Substitutions in a minibinder designed against pyridoxamine 5'-phosphate oxidase

The target was pyridoxamine 5'-phosphate oxidase from Hyphomicrobiaceae.

Target sequence: MLTEEMQTIIRNYTGGSVASVNDDGTAAVSPKATFVVVDDTTIAYGDIRSPATRRNIQARPQVEVVFLDVLRRKAVRVSGEAEVVQKSDADPKMKAAFDEVWADFLDGMSAFVRIKLTSA

Starting binder sequence: FDEFDIALIILFQMMKFMSKKQKKKAIKLYKRFYKKNRDDDDDDDDDDMTPDDFIDQLLSIAKQ

All structures and outcomes described here are model predictions, and none was measured experimentally.

The first design carried the binder substitutions D5L, Q13H and K16T in helix 1 and Y30M in helix 2, which were predicted to be damaging relative to the starting sequence, the initial template. Neither sequence could be placed reliably on the target, so contacts offered no explanation. The template was kept.

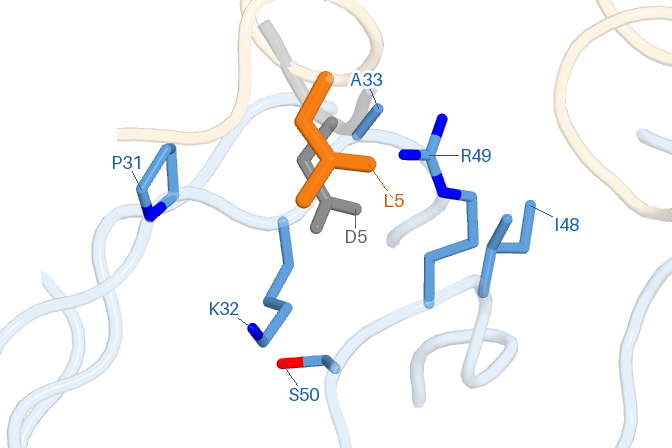
D5L beside target P31, K32, A33 and I48, with the old side chain in gray, the new one in orange and target residues in blue. The close-ups each come from a single predicted structure, whose polar contacts are dashed; a bond that most other predictions lack is treated as absent in the text.

The second design, with D2F and F12L in helix 1, was predicted to be tolerated. Adding one aromatic ring and removing another left the binding mode undefined, and neither substitution was adopted.

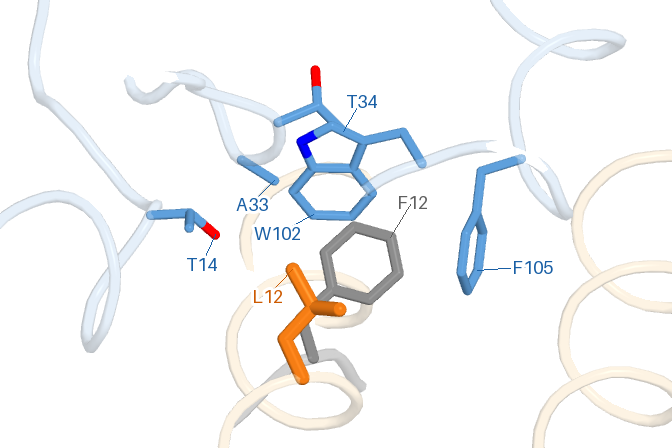
F12L with target T14, A33, W102 and F105.

F4D and D5W in helix 1, Y34H in helix 2 and R38W in the following loop were together predicted to make little difference. This design also lacked a dependable placement and was set aside.

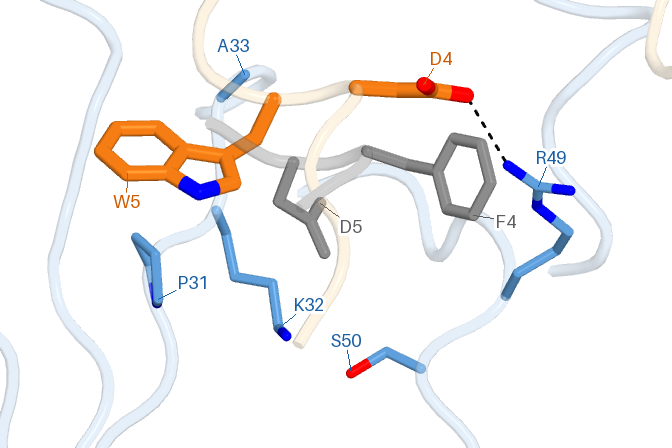
D5W and F4D with target P31, K32, A33 and R49.

Pairing I27M in helix 2 with D40S in the loop was predicted to be neutral. No defined interface emerged, and the starting sequence remained the template.

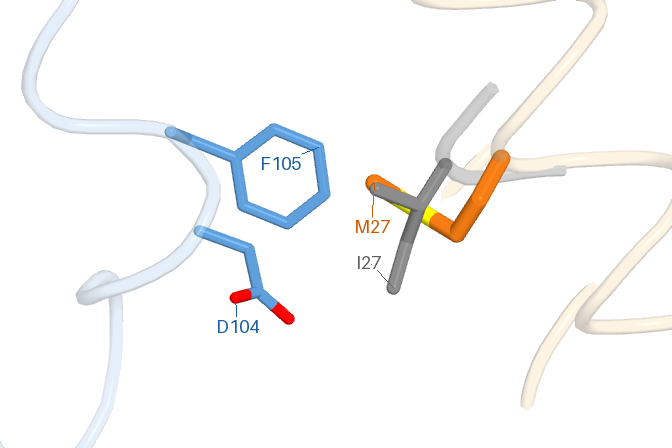
I27M with target D104 and F105.

The fifth design combined D5E and F12Y in helix 1 and was predicted to be strongly advantageous. The binder now settled into a defined position. Its E5 lay against target P31, K32 and I48 and hydrogen-bonded to the backbone of target A33. Its Y12 rested on target T14, V101 and W102 and hydrogen-bonded to the backbone of target R11. The extra methylene of glutamate and the hydroxyl of tyrosine plausibly brought these backbone groups within reach, although their contributions were not separated. This design became the template.

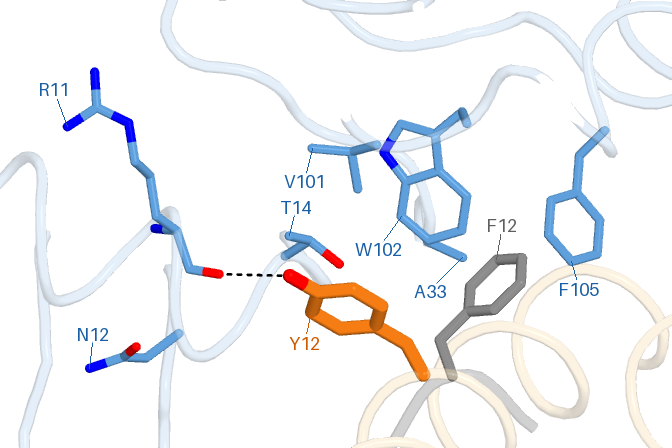
F12Y with target R11, T14, V101 and W102.

R38K in the loop and K63R in helix 3 were predicted to be tolerated. Binder K38 leaned on target R49 as the arginine had, while position 63 made no lasting contact in either form. Both exchanges preserved the charge, and the template was unchanged.

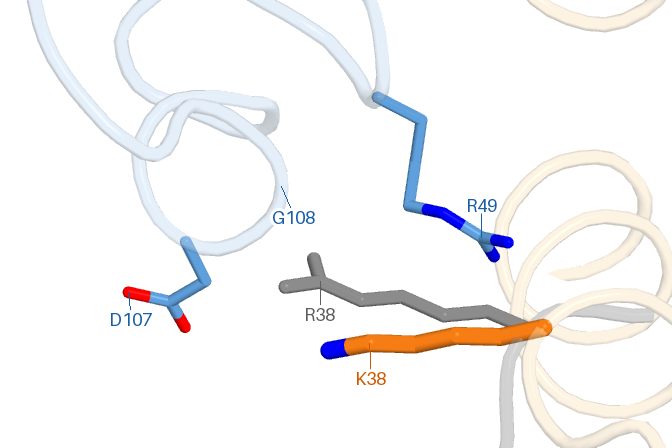
R38K with target R49, D107 and G108.

When R38K was instead paired with Q13E in helix 1, the prediction was damaging. Binder Q13 had hydrogen-bonded to target R72 and the backbone of target N12, whereas E13 only packed against target Y13. Binder Y34 gained a hydrogen bond to target R49, but binder E5 and I9 lost some packing. Because R38K had just been tolerated, Q13E was the likelier cause: glutamate lacks the amide that can donate to a backbone carbonyl, and it formed no compensating salt bridge. The pair was dropped.

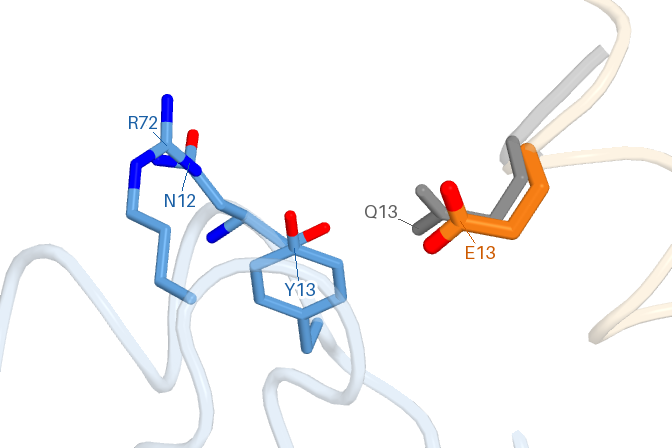
Q13E with target N12, Y13 and R72.

The eighth design, carrying E5A, L8A and I9F in helix 1 and N37D in helix 2, was predicted to be severely damaging, and its position on the target became uncertain. In the template, binder L8 had contacted target A33 and F105, binder I9 had covered target Y13, G15 and A33, and binder N37 had made a backbone hydrogen bond with target R49. Shortening E5 and L8 while enlarging I9 probably spoiled the fit of helix 1. The template was retained.

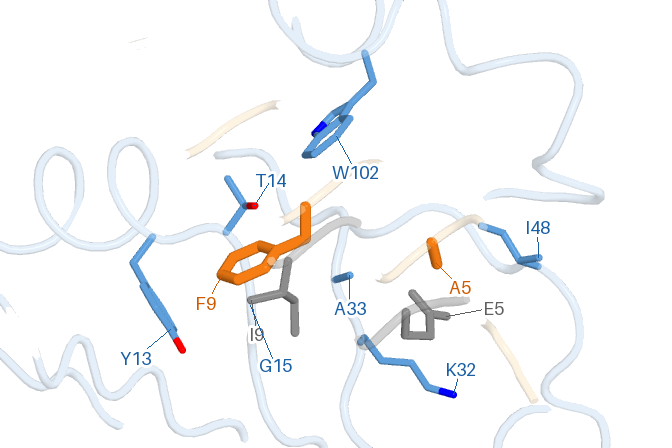
I9F and E5A with target Y13, G15, K32, A33 and I48.

F1R at the N-terminus, with E5M, I9V and L11M in helix 1, was also predicted to be highly damaging. Binder M5 still packed against target P31 and I48 but lost target K32 and the hydrogen bond to target A33. The smaller binder V9 no longer reached target G15, M11 stayed on target F105, and R1 gave up a marginal contact with target R49. Elsewhere, binder L8 left target F105, and binder Y12 and K31 lost their hydrogen bonds to the backbones of target R11 and D104. The interface thus appeared to loosen broadly, and the design was discarded.

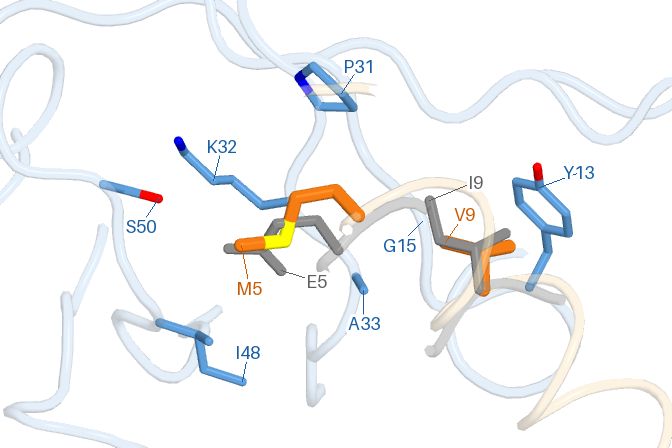
E5M and I9V with target G15, P31, K32, A33 and I48.

Combining F1R with L11K was predicted to be very damaging and left no reliable binding mode. Binder F1 had only grazed target R49, while binder L11 had sat against target F105. A charge on that hydrophobic contact, or an arginine near target R49, could each have been unfavorable. Neither was carried forward.

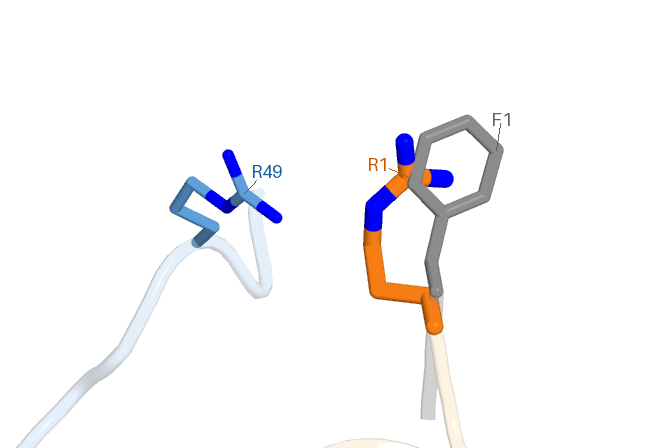
F1R with target R49.

The eleventh design introduced Y12M, Y34H, R38K and, in helix 3, S60A, a set predicted to be damaging. Binder M12 kept target W102 but lost target T14, V101 and the hydrogen bond to R11. Binder H34 still touched target G108 but lost the hydrogen bond to its backbone and the packing on target I48. Binder K38 only brushed target R49, and position 60 stayed clear of the target. Replacing the two tyrosines probably cost more than was recovered by a new contact between binder L8 and target W102. The template stood.

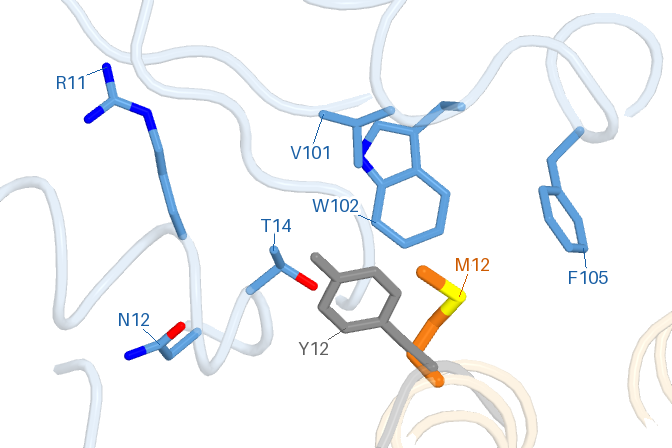
Y12M with target R11, T14, V101 and W102.

K16G in helix 1 and R38Q in the loop were predicted to be damaging as a pair. Glycine removed a positive charge from beside target R72, but also the hydrogen bond from binder K16 to the backbone of target N12, and it may have destabilized the helix. Binder Q38 added a hydrogen bond to target R49, and binder L8 reached target T34 and W102. These gains evidently did not suffice, and the design was not kept.

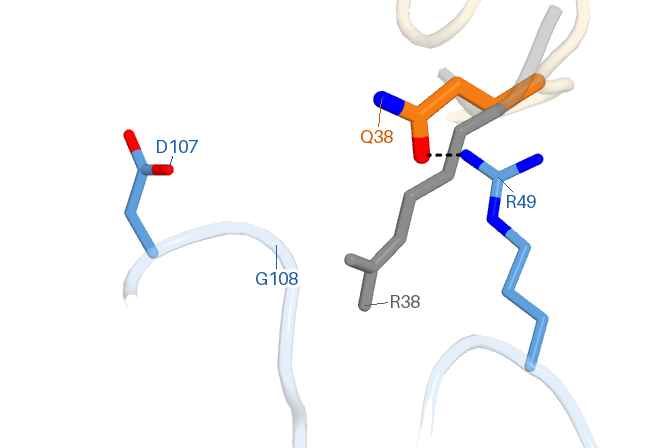
R38Q with target R49, D107 and G108.

For D2V, I9N, L11I and Y34S, the predicted effect was severely damaging, with no trustworthy placement. In the template, binder D2 had lain against target P31 and binder L11 against target F105. Making I9 polar and stripping the ring from Y34 likely removed hydrophobic packing from both helices, though no single cause was isolated. The template was unchanged.

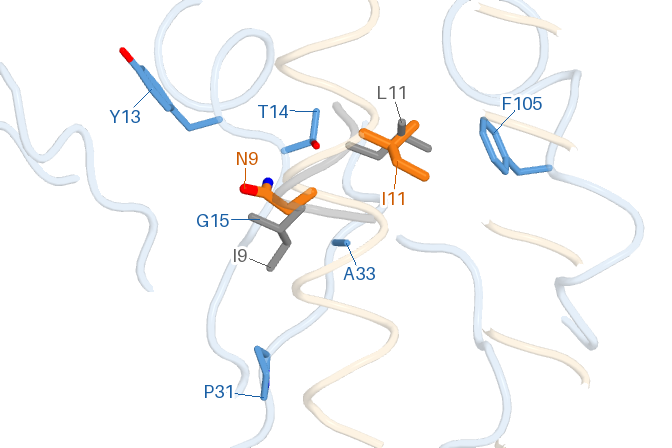
I9N and L11I with target Y13, G15, A33 and F105.

The fourteenth design, L8M, I9W, K16Y and R38Y, was likewise predicted to be strongly damaging and could not be positioned with confidence. Tryptophan may have been too large for the space binder I9 had filled over target G15 and A33, and binder positions 16 and 38 also received bulky rings. All four were dropped.

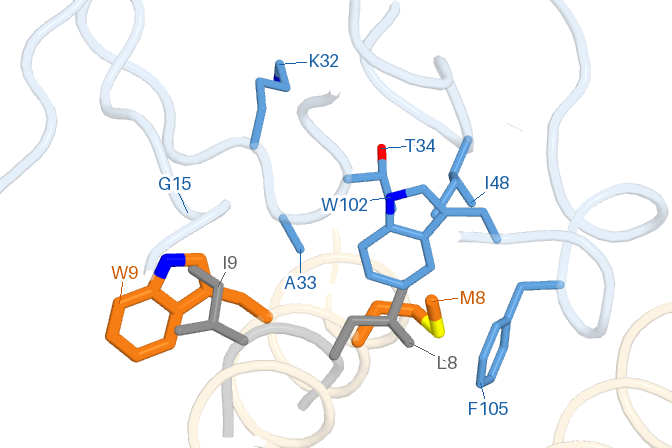
I9W and L8M with target G15, A33, W102 and F105.

F1S at the N-terminus, F4L in helix 1, R38K in the loop and D56S in helix 3 were predicted to be advantageous. Binder S1 formed backbone-to-backbone hydrogen bonds with target I48 and R49. Binder L4 packed against both residues, where F4 had touched only R49, and binder L8 extended to target T34 and W102. Binder K38 stayed on target R49, and position 56 made no lasting contact. The smaller side chains at positions 1 and 4 may have let the N-terminus approach this target loop more closely. This design became the template.

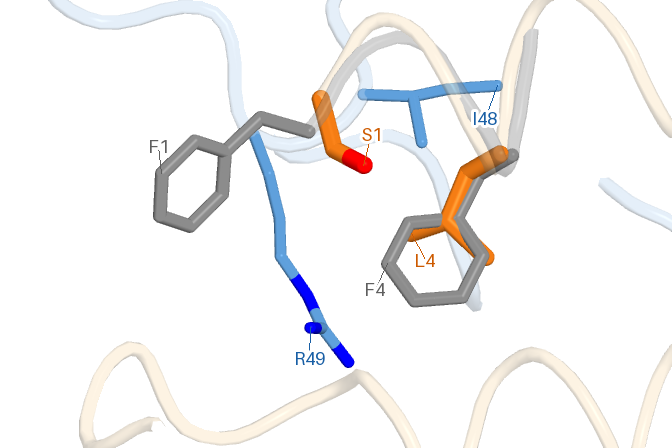
F4L and F1S with target I48 and R49.

R32E and Y34F, both in helix 2, were predicted to be tolerated. Binder position 32 remained out of contact. Binder F34 lost the hydrogen bond to the backbone of target G108, but kept its own backbone bond to target R49 and packed against target I48, R49 and G108. This suggested that the ring mattered more than the hydroxyl. With no clear gain, the template was kept.

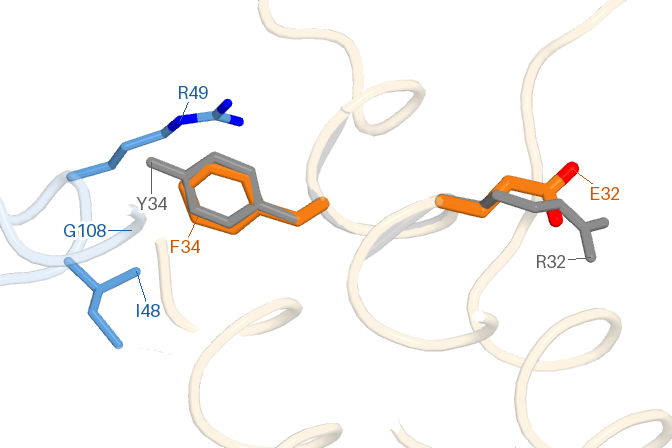
Y34F and R32E with target I48, R49 and G108.

L8E, Y12F and Q13L in helix 1, together with Y30W in helix 2, were predicted to be highly damaging. Binder E8 formed a salt bridge with target R49 and abandoned the patch of target A33, T34, W102 and F105. Binder F12 shifted onto that patch and lost the hydrogen bond to target R11, while binder L13 lost the one to target N12. Binder W30 added target G108 to its contact with F105, and binder K16 gained packing on target N12, but binder S1 lost its backbone bonds. Helix 1 appeared to have slipped, and the design was rejected.

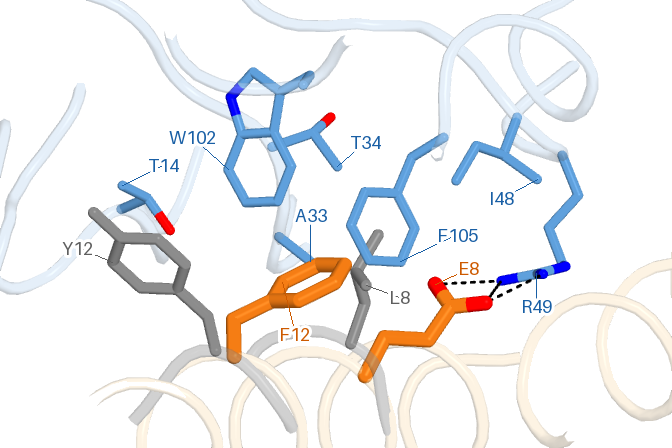
Y12F and L8E with target A33, T34, R49, W102 and F105.

The best design overall was the fifteenth, which carried F1S, F4L, D5E, F12Y, R38K and D56S. It had a confidently modelled interface and was predicted to be far better than the starting binder.

Final binder sequence: SDELEIALIILYQMMKFMSKKQKKKAIKLYKRFYKKNKDDDDDDDDDDMTPDDFISQLLSIAKQ

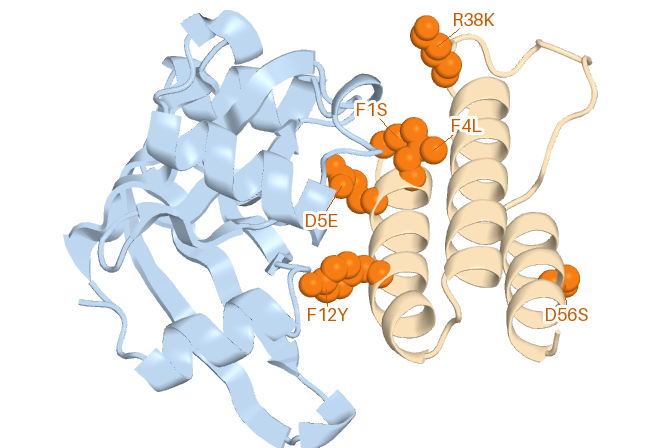
The final complex, with the target in pale blue, the binder in pale orange and side chains that differ from the start as orange spheres.

The predictions favored an interface carried mainly by binder helix 1, with hydrophobic packing framed by hydrogen bonds to the target backbone. Binder L8 and I9 covered the surface around target A33, while binder L11, M15, I27 and Y30 gathered around target F105. Glutamate at binder position 5 and tyrosine at 12 were favored together, reaching the backbones of target A33 and R11, and binder Q13 and K16 bonded to that of target N12. Near target I48 and R49, the preferred binder had serine at 1, leucine at 4 and a six-membered aromatic ring at 34, with lysine or arginine acceptable at 38. The predictions argued against charge at binder positions 8 and 11, departures from isoleucine at 9, and loss of the hydrogen-bonding groups at 5, 12, 13 and 16, although each was seen only alongside other substitutions.